Q: What is the target, and where does the binder sit?

A: It is a BolA family transcriptional regulator from Robiginitomaculaceae. The binder, a nanobody, covers a helical surface, a neighbouring strand and the loop between them.

Q: Here are the sequences, numbered sequentially rather than by an antibody scheme.

Target: MGHIASLIKEKLEANFSPSHLEIIDQSHQHAHHAGAKAHAEQHGHAPGSGESHFHVIIVSEKFKGQGLLARHRAVMDVLADVMDGHVHALSLDAKAP

Starting binder: EVQLLESGGGEVQPGGSLRLSCAASGFTISDYRMSWYRQAPGKQREWVSTINPGGTIRYAESVKGRFTISRDNAKNTLYLQMSSLRAEDTAVYYCATLNFPLIDDILYMRKYWGQGTLVTVKP

In silico complex, binder last:
Amino acid sequence: MGHIASLIKEKLEANFSPSHLEIIDQSHQHAHHAGAKAHAEQHGHAPGSGESHFHVIIVSEKFKGQGLLARHRAVMDVLADVMDGHVHALSLDAKAP
Amino acid sequence: EVQLLESGGGEVQPGGSLRLSCAASGFTISDYRMSWYRQAPGKQREWVSTINPGGTIRYAESVKGRFTISRDNAKNTLYLQMSSLRAEDTAVYYCATLNFPLIDDILYMRKYWGQGTLVTVKP
């Protein structure tokens, strides 16, 4: 697991105590997408860098009673510094049990 | 479509001031995390400052006390007021937003960048 993925894992575990957590590095998968190419060319990152795109699946009791936007805002607030840095894109599936 | 257009760059003497503007279209800036980044020649792009939808503001240590991020929601425009400028502040400055469309219950968070505006602090 890469350094950024480990950091995401640590932050999410500490703040949400998830019953399920998957962090998937999708950087090479998104290299073929036209939108991803356009955004990479606008840059903060070297082309082909790992750990630039993630998919996260998180299941937590703490999401009970929250709508999807509220769950996503809560996760985004926890991951703020990560999203300020190398990570260009992150897709999030945030579920209550 | 999301567009970010920076302006206000130019040449300035050490100790001088500039205000950068970023006109946004295709979204409402008060709903999104808005940031400034900069990139000096031959260096990696570095984070400068962020303002969150709720108004919480953060600065990189190298600019704290000298730069002020703000926004005018009526004009859909982000600002960076720079003062006490130094040669080290010479860079192309970029406006960025973290856009997050919700599609089929999945949030897709993605950074979008402007074209940049050059700030040159003369030696």
């Amino acid at each position: 697991m890469g350094h950024i993925a480990s950091l995401i894992k640590e932050k999410l575990e500490a703040n949400f105590s998830p019953s399920h957590l998957e962090i998937i590095d999708q950087s090479h998968q998104h290299a073929h997408h036209a939108g991803a190419k356009a955004h990479a060319e606008q840059h903060g990152h070297a082309p082909g860098s790992g750990e630039s795109h993630f998919h996260v699946i998180i299941v937590s009791e703490k999401f009970k009673g929250q709508g999807l936007l509220a769950r996503h805002r809560a996760v985004m607030d926890v991951l703020a510094d990560v999203m300020d840095g190398h990570v260009h894109a992150l897709s999030l599936d945030a579920k209550a049990p | 479509e999301v567009q970010l257009l920076e302006s206000g760059g130019g040449e300035v003497q050490p100790g001088g001031s500039l205000r950068l503007s970023c006109a946004a279209s295709g979204f409402t800036i008060s709903d999104y995390r808005m940031s400034w980044y900069r990139q000096a020649p031959g260096k990696q792009r570095e984070w400068v400052s962020t303002i969150n939808p709720g108004g919480t503001i953060r600065y990189a240590e190298s600019v704290k006390g000298r730069f002020t991020i703000s926004r005018d929601n009526a004009k859909n425009t982000l600002y960076l007021q720079m003062s006490s400028l130094r040669a080290e502040d010479t860079a192309v400055y970029y406006c960025a937003t973290l856009n997050f469309p919700l599609i089929d219950d999945i949030l897709y968070m993605r950074k979008y960048w402007g074209q940049g505006t050059l700030v040159t602090v003369k030696p």

How do they meet?

A: All structures and binding outcomes here are computed, not measured. The binder's CDR3 pairs backbone to backbone with target H88, L90 and L92, while binder R33 and R58 form salt bridges at the acidic patch of target D81 and D84. Each trial edits the reference, the best binder so far.

Q: Do D31T and G54R make the binder stick better?

A: Yes, predicted binding improves, and both enter the reference. In CDR1, D31 grazes target R73, whereas T31 has no lasting contact. In CDR2, G54 has no partner, whereas R54 brushes target D77. A more positive binder may suit this acidic area, but neither edit can be credited alone.

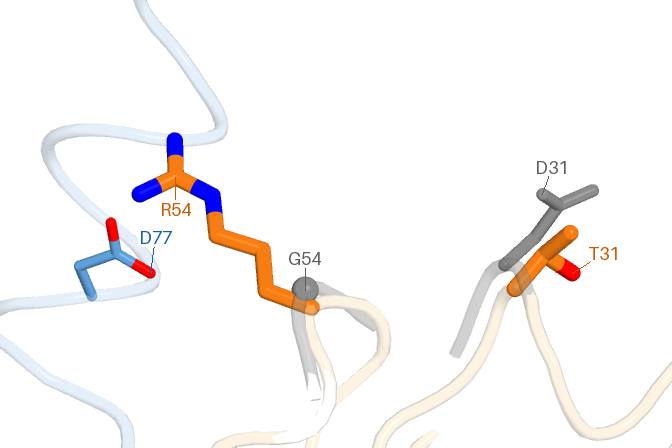
D31T and G54R with target D77, showing old side chains in gray, new ones in orange and target residues in blue. Only one of the repeated predictions is pictured each time, with dashes for its possible hydrogen bonds; the text follows the consensus of the predictions, so the two can differ.

Q: Verdict on I106Y?

A: Detrimental, by prediction. I106 in CDR3 rests against target D93. The tyrosine variant cannot be placed reliably, so the cause is unclear.

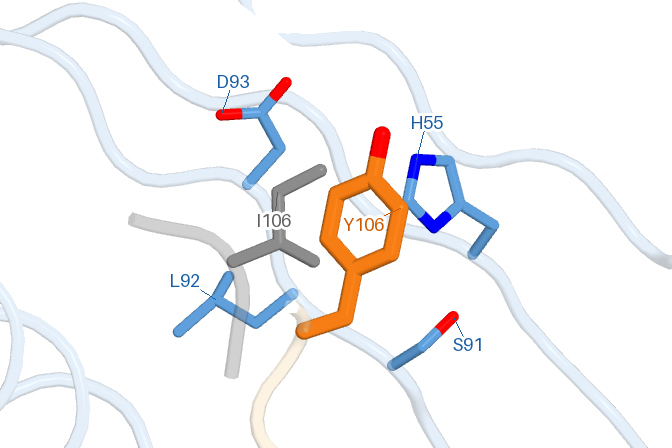
I106Y with target H55, S91, L92 and D93.

Q: R33F with M109V: good idea or bad?

A: Neither; predicted binding holds about steady, and the reference stays. In CDR1, F33 keeps against target A80 but trades the salt bridge to D84 for contact with M76. In CDR3, V109 preserves methionine's packing against target M76 and L90 and its backbone pairing. Gains and losses may cancel.

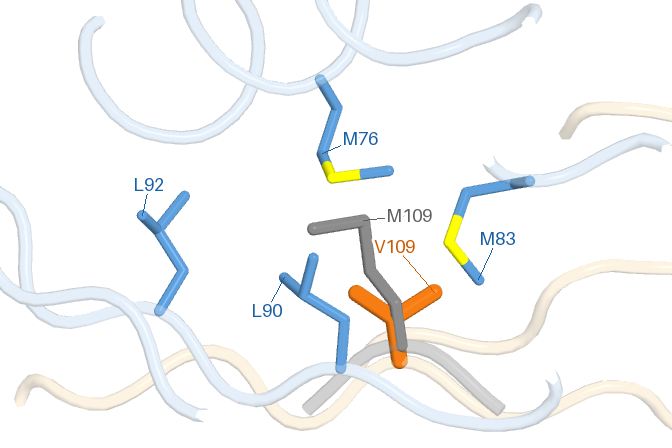
M109V with target M76, M83, L90 and L92.

Q: Gain, loss or no change from K111N?

A: A large predicted loss. K111 in CDR3 hydrogen-bonds to the backbone of target M83, G85 and V87, and lies against H88. The variant's structure is uncertain, but asparagine is probably too short to replace lysine's charged tip among those carbonyls.

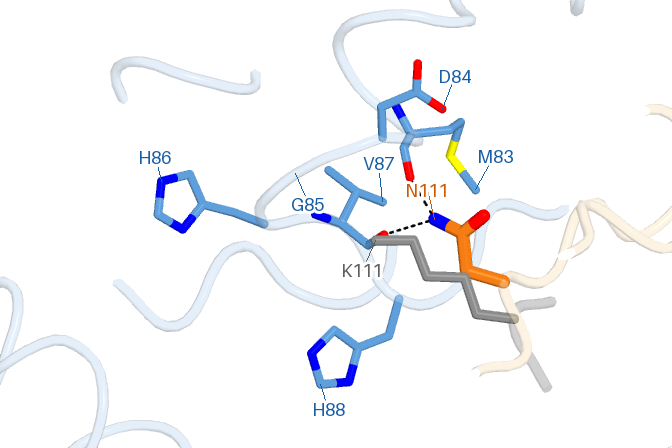
K111N with target M83 through H88.

Q: Do R33K and M109I tighten binding?

A: No, it is predicted to weaken. K33 keeps the salt bridge to target D84 but leaves A80. I109 adds contact with target M83, while binder F100 comes off target M76. The lost packing may matter, though either edit could be responsible.

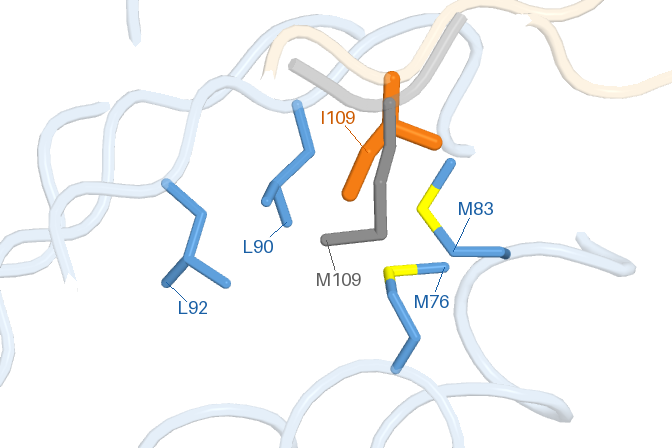
M109I with target M76, M83, L90 and L92.

Q: What is the verdict on K111R?

A: Detrimental in the model. No dependable structure shows what becomes of lysine's bonds to the target loop. Arginine keeps the positive charge, so charge alone seems insufficient.

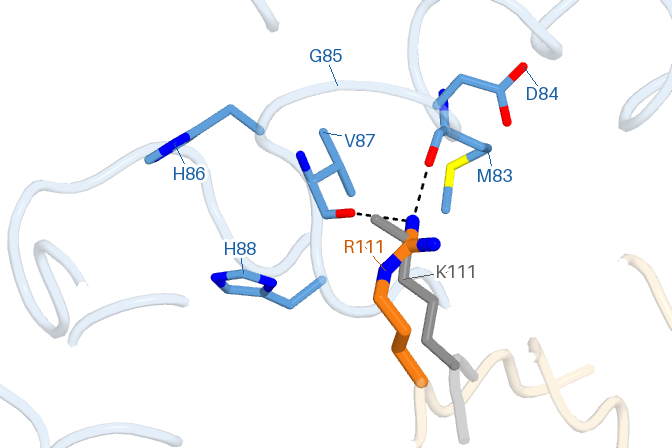
K111R with target M83 through H88.

Q: Are Y108L and K111L a good idea or a bad one?

A: Bad; expected binding drops. In CDR3, L108 lies against target S91 as tyrosine does. L111 retains the packing and backbone pairing with target H88, but its hydrocarbon side chain cannot hydrogen-bond to M83, G85 or V87. That is the likelier cost, although the edits are not separated.

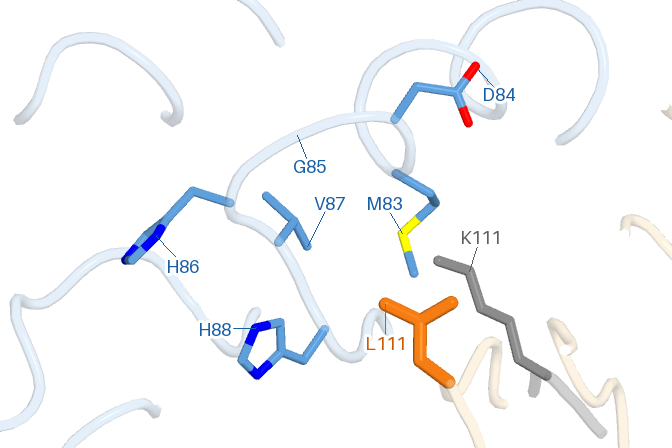
K111L with target M83 through H88.

Q: Gain, loss or no change from L102S with K111I?

A: A large computed loss. In the reference, L102 in CDR3 only skims target L68 and H72, while K111 grips the loop. Neither replacement has a trustworthy position, but the other K111 trials point to the missing lysine.

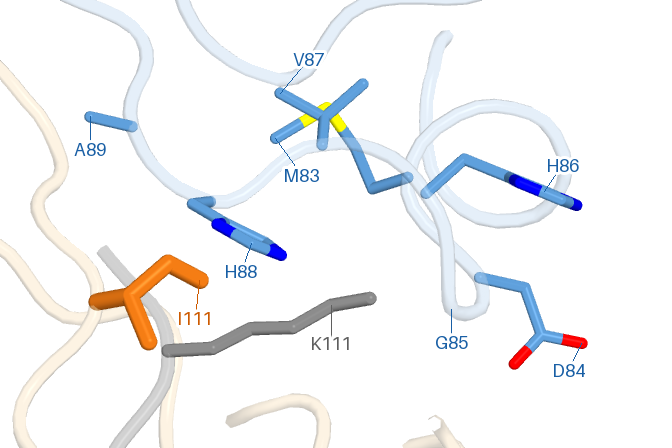
K111I with target M83 through A89.

Q: Does the binder hold better with R33M and D105L?

A: No, modelled binding worsens. M33 still touches target A80 but has no charge to pair with D84, and binder R58 loses its bridge to target D81. In CDR3, L105 meets target L68 as aspartate does. Weaker charge pairing is a plausible cause.

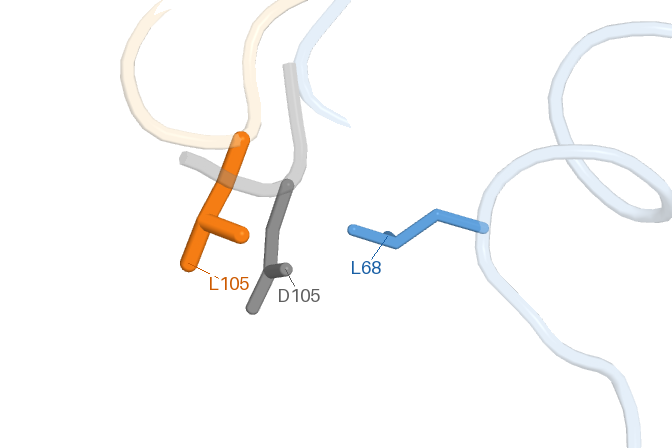
D105L with target L68.

Q: Your verdict on S35A with L102Q?

A: Predicted to be detrimental. In CDR1, A35 gives up serine's faint contact with target D84. Q102 still grazes target L68 but no longer H72. Such marginal changes do not clearly explain the result.

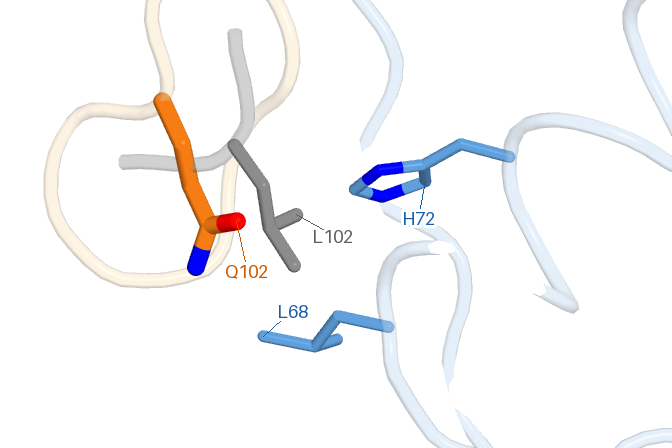
L102Q with target L68 and H72.

Q: M109A: good or bad for binding?

A: Good; predicted affinity rises, and A109 joins the reference. Alanine gives up packing against target L90 but keeps the backbone bond to it and the contact with M76. Binder Y37 gains a hydrogen bond and packing at target G85, and binder L102 reaches target L69, though binder F100 leaves target M76. Less bulk may let the surrounding interface settle more favorably.

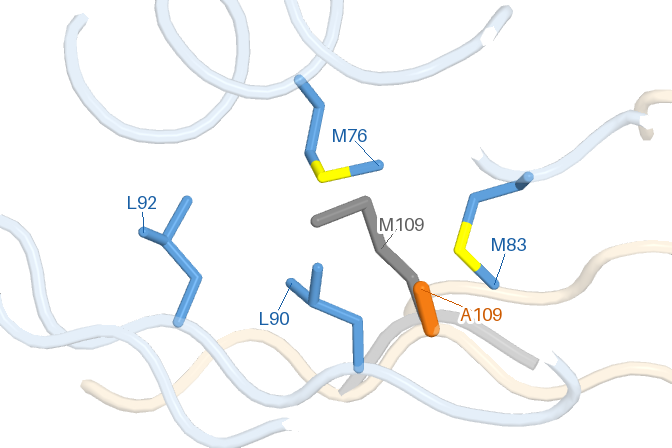
M109A with target M76, M83, L90 and L92.

Q: Do R33Y and K111R bring a gain, a loss or no change?

A: A predicted loss. Y33 exchanges salt bridges with target D81 and D84 for a hydrogen bond to D77. R111 bonds to the backbone of target M83 but loses G85, V87 and H88. Since K111R also fares worse alone, the tyrosine's share is unknown.

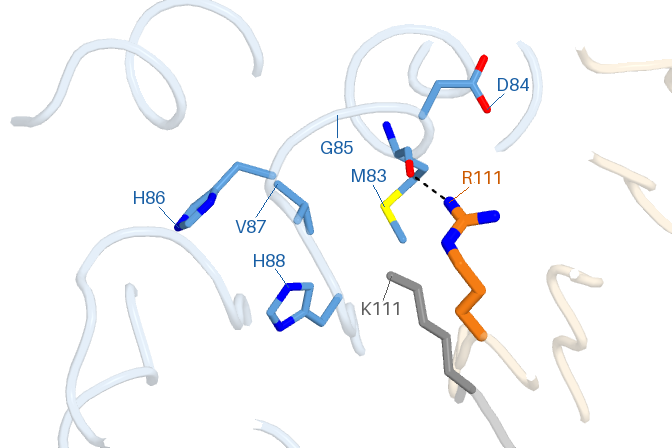
K111R with target M83 through H88.

Q: Does R110T improve binding?

A: No, the prediction is weaker binding. Both side chains at this CDR3 position only brush target H88 and A89. The effect may be indirect: binder R33 loses its bridge to target D81, and binder Y37 shifts its hydrogen bonding from the backbone of target M83 and G85 to that of D84.

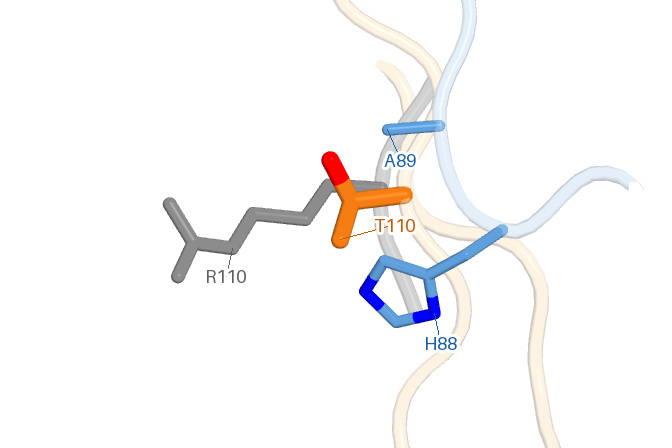
R110T with target H88 and A89.

Q: Verdict on R33K with I106L?

A: Detrimental, as computed. K33 keeps the bridge to target D84 and bonds to the backbone of A80, but loses the A80 packing and the D81 bridge. L106 meets target D93 as isoleucine does. Arginine's broader charged group may span the acidic patch better, though its effect is not isolated.

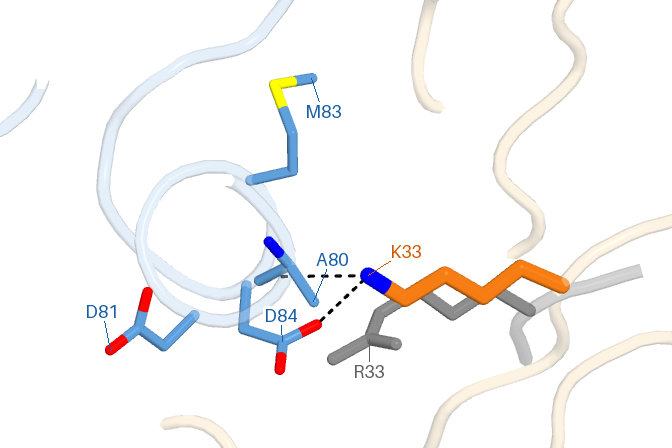
R33K with target A80, D81, M83 and D84.

Q: Is L98I a good idea or a bad one?

A: Bad; predicted binding falls. Either side chain at this CDR3 position touches target M83, but with isoleucine, binder R33 loses its bridge to target D81 and binder Y37 leaves target G85. Branching nearer the backbone may disturb that fit.

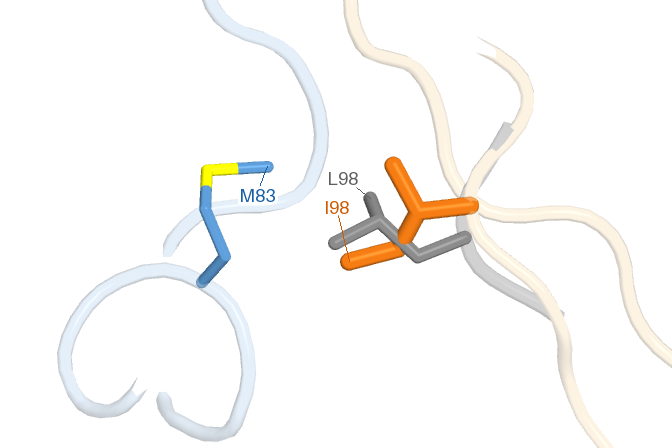
L98I with target M83.

Q: Gain, loss or no change from T56R with D104G?

A: A predicted gain, and both edits enter the reference. Neither original residue has a stable target contact. R56 in CDR2 now forms a salt bridge with target D81, while G104 in CDR3 skims target L68 and binder D105 stops packing there. The new bridge is an appealing explanation, but glycine's flexibility or the removal of a negative charge could contribute.

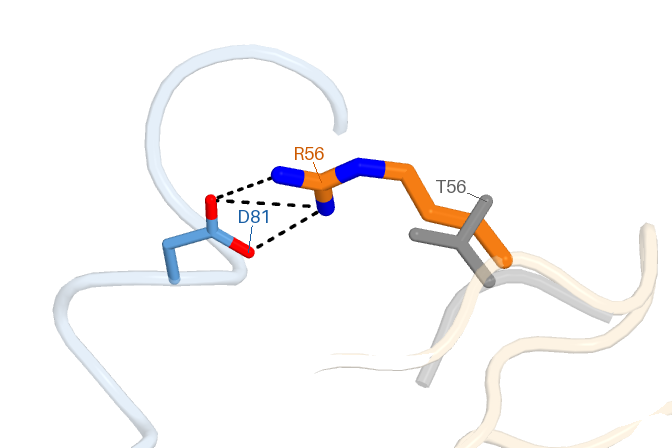
T56R with target D81.

Q: Which design is best overall?

A: The one carrying D31T, G54R, T56R, D104G and M109A. It is predicted to bind far better than the start, and its interface is modelled with confidence.

Final binder: EVQLLESGGGEVQPGGSLRLSCAASGFTISTYRMSWYRQAPGKQREWVSTINPRGRIRYAESVKGRFTISRDNAKNTLYLQMSSLRAEDTAVYYCATLNFPLIGDILYARKYWGQGTLVTVKP

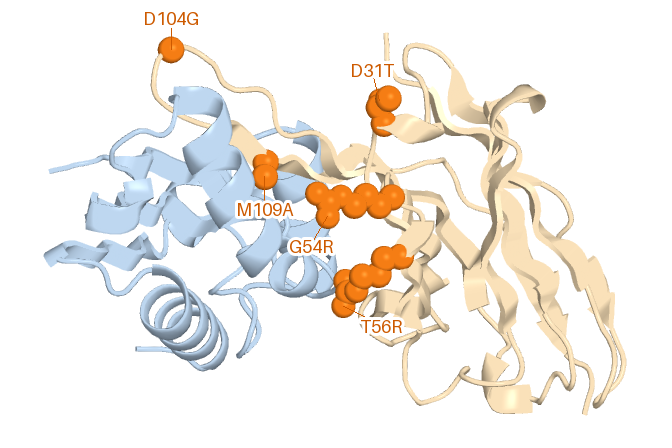
The final complex, with the target pale blue, the binder pale orange and the side chains that differ from the start as orange spheres.

Q: What does this target want from a binder?

A: The predictions favor lysine at binder position 111, bonding to the backbone of target M83, G85 and V87. They also favor arginines at binder positions 33, 56 and 58, facing the acidic patch of target D81 and D84, with framework Y37 and W47 against the adjacent loop.

Along the target strand, binder L107 and A109 supply backbone pairing, and alanine is preferred to methionine at 109. Binder L98 and L102 provide hydrophobic contact, the former with target M83 and the latter with target L68, L69 and H72.

The predictions argue against replacing K111, even with arginine, and against I106Y, R110T and the seemingly mild L98I. No design replacing R33 is predicted to improve, although each also carries another edit.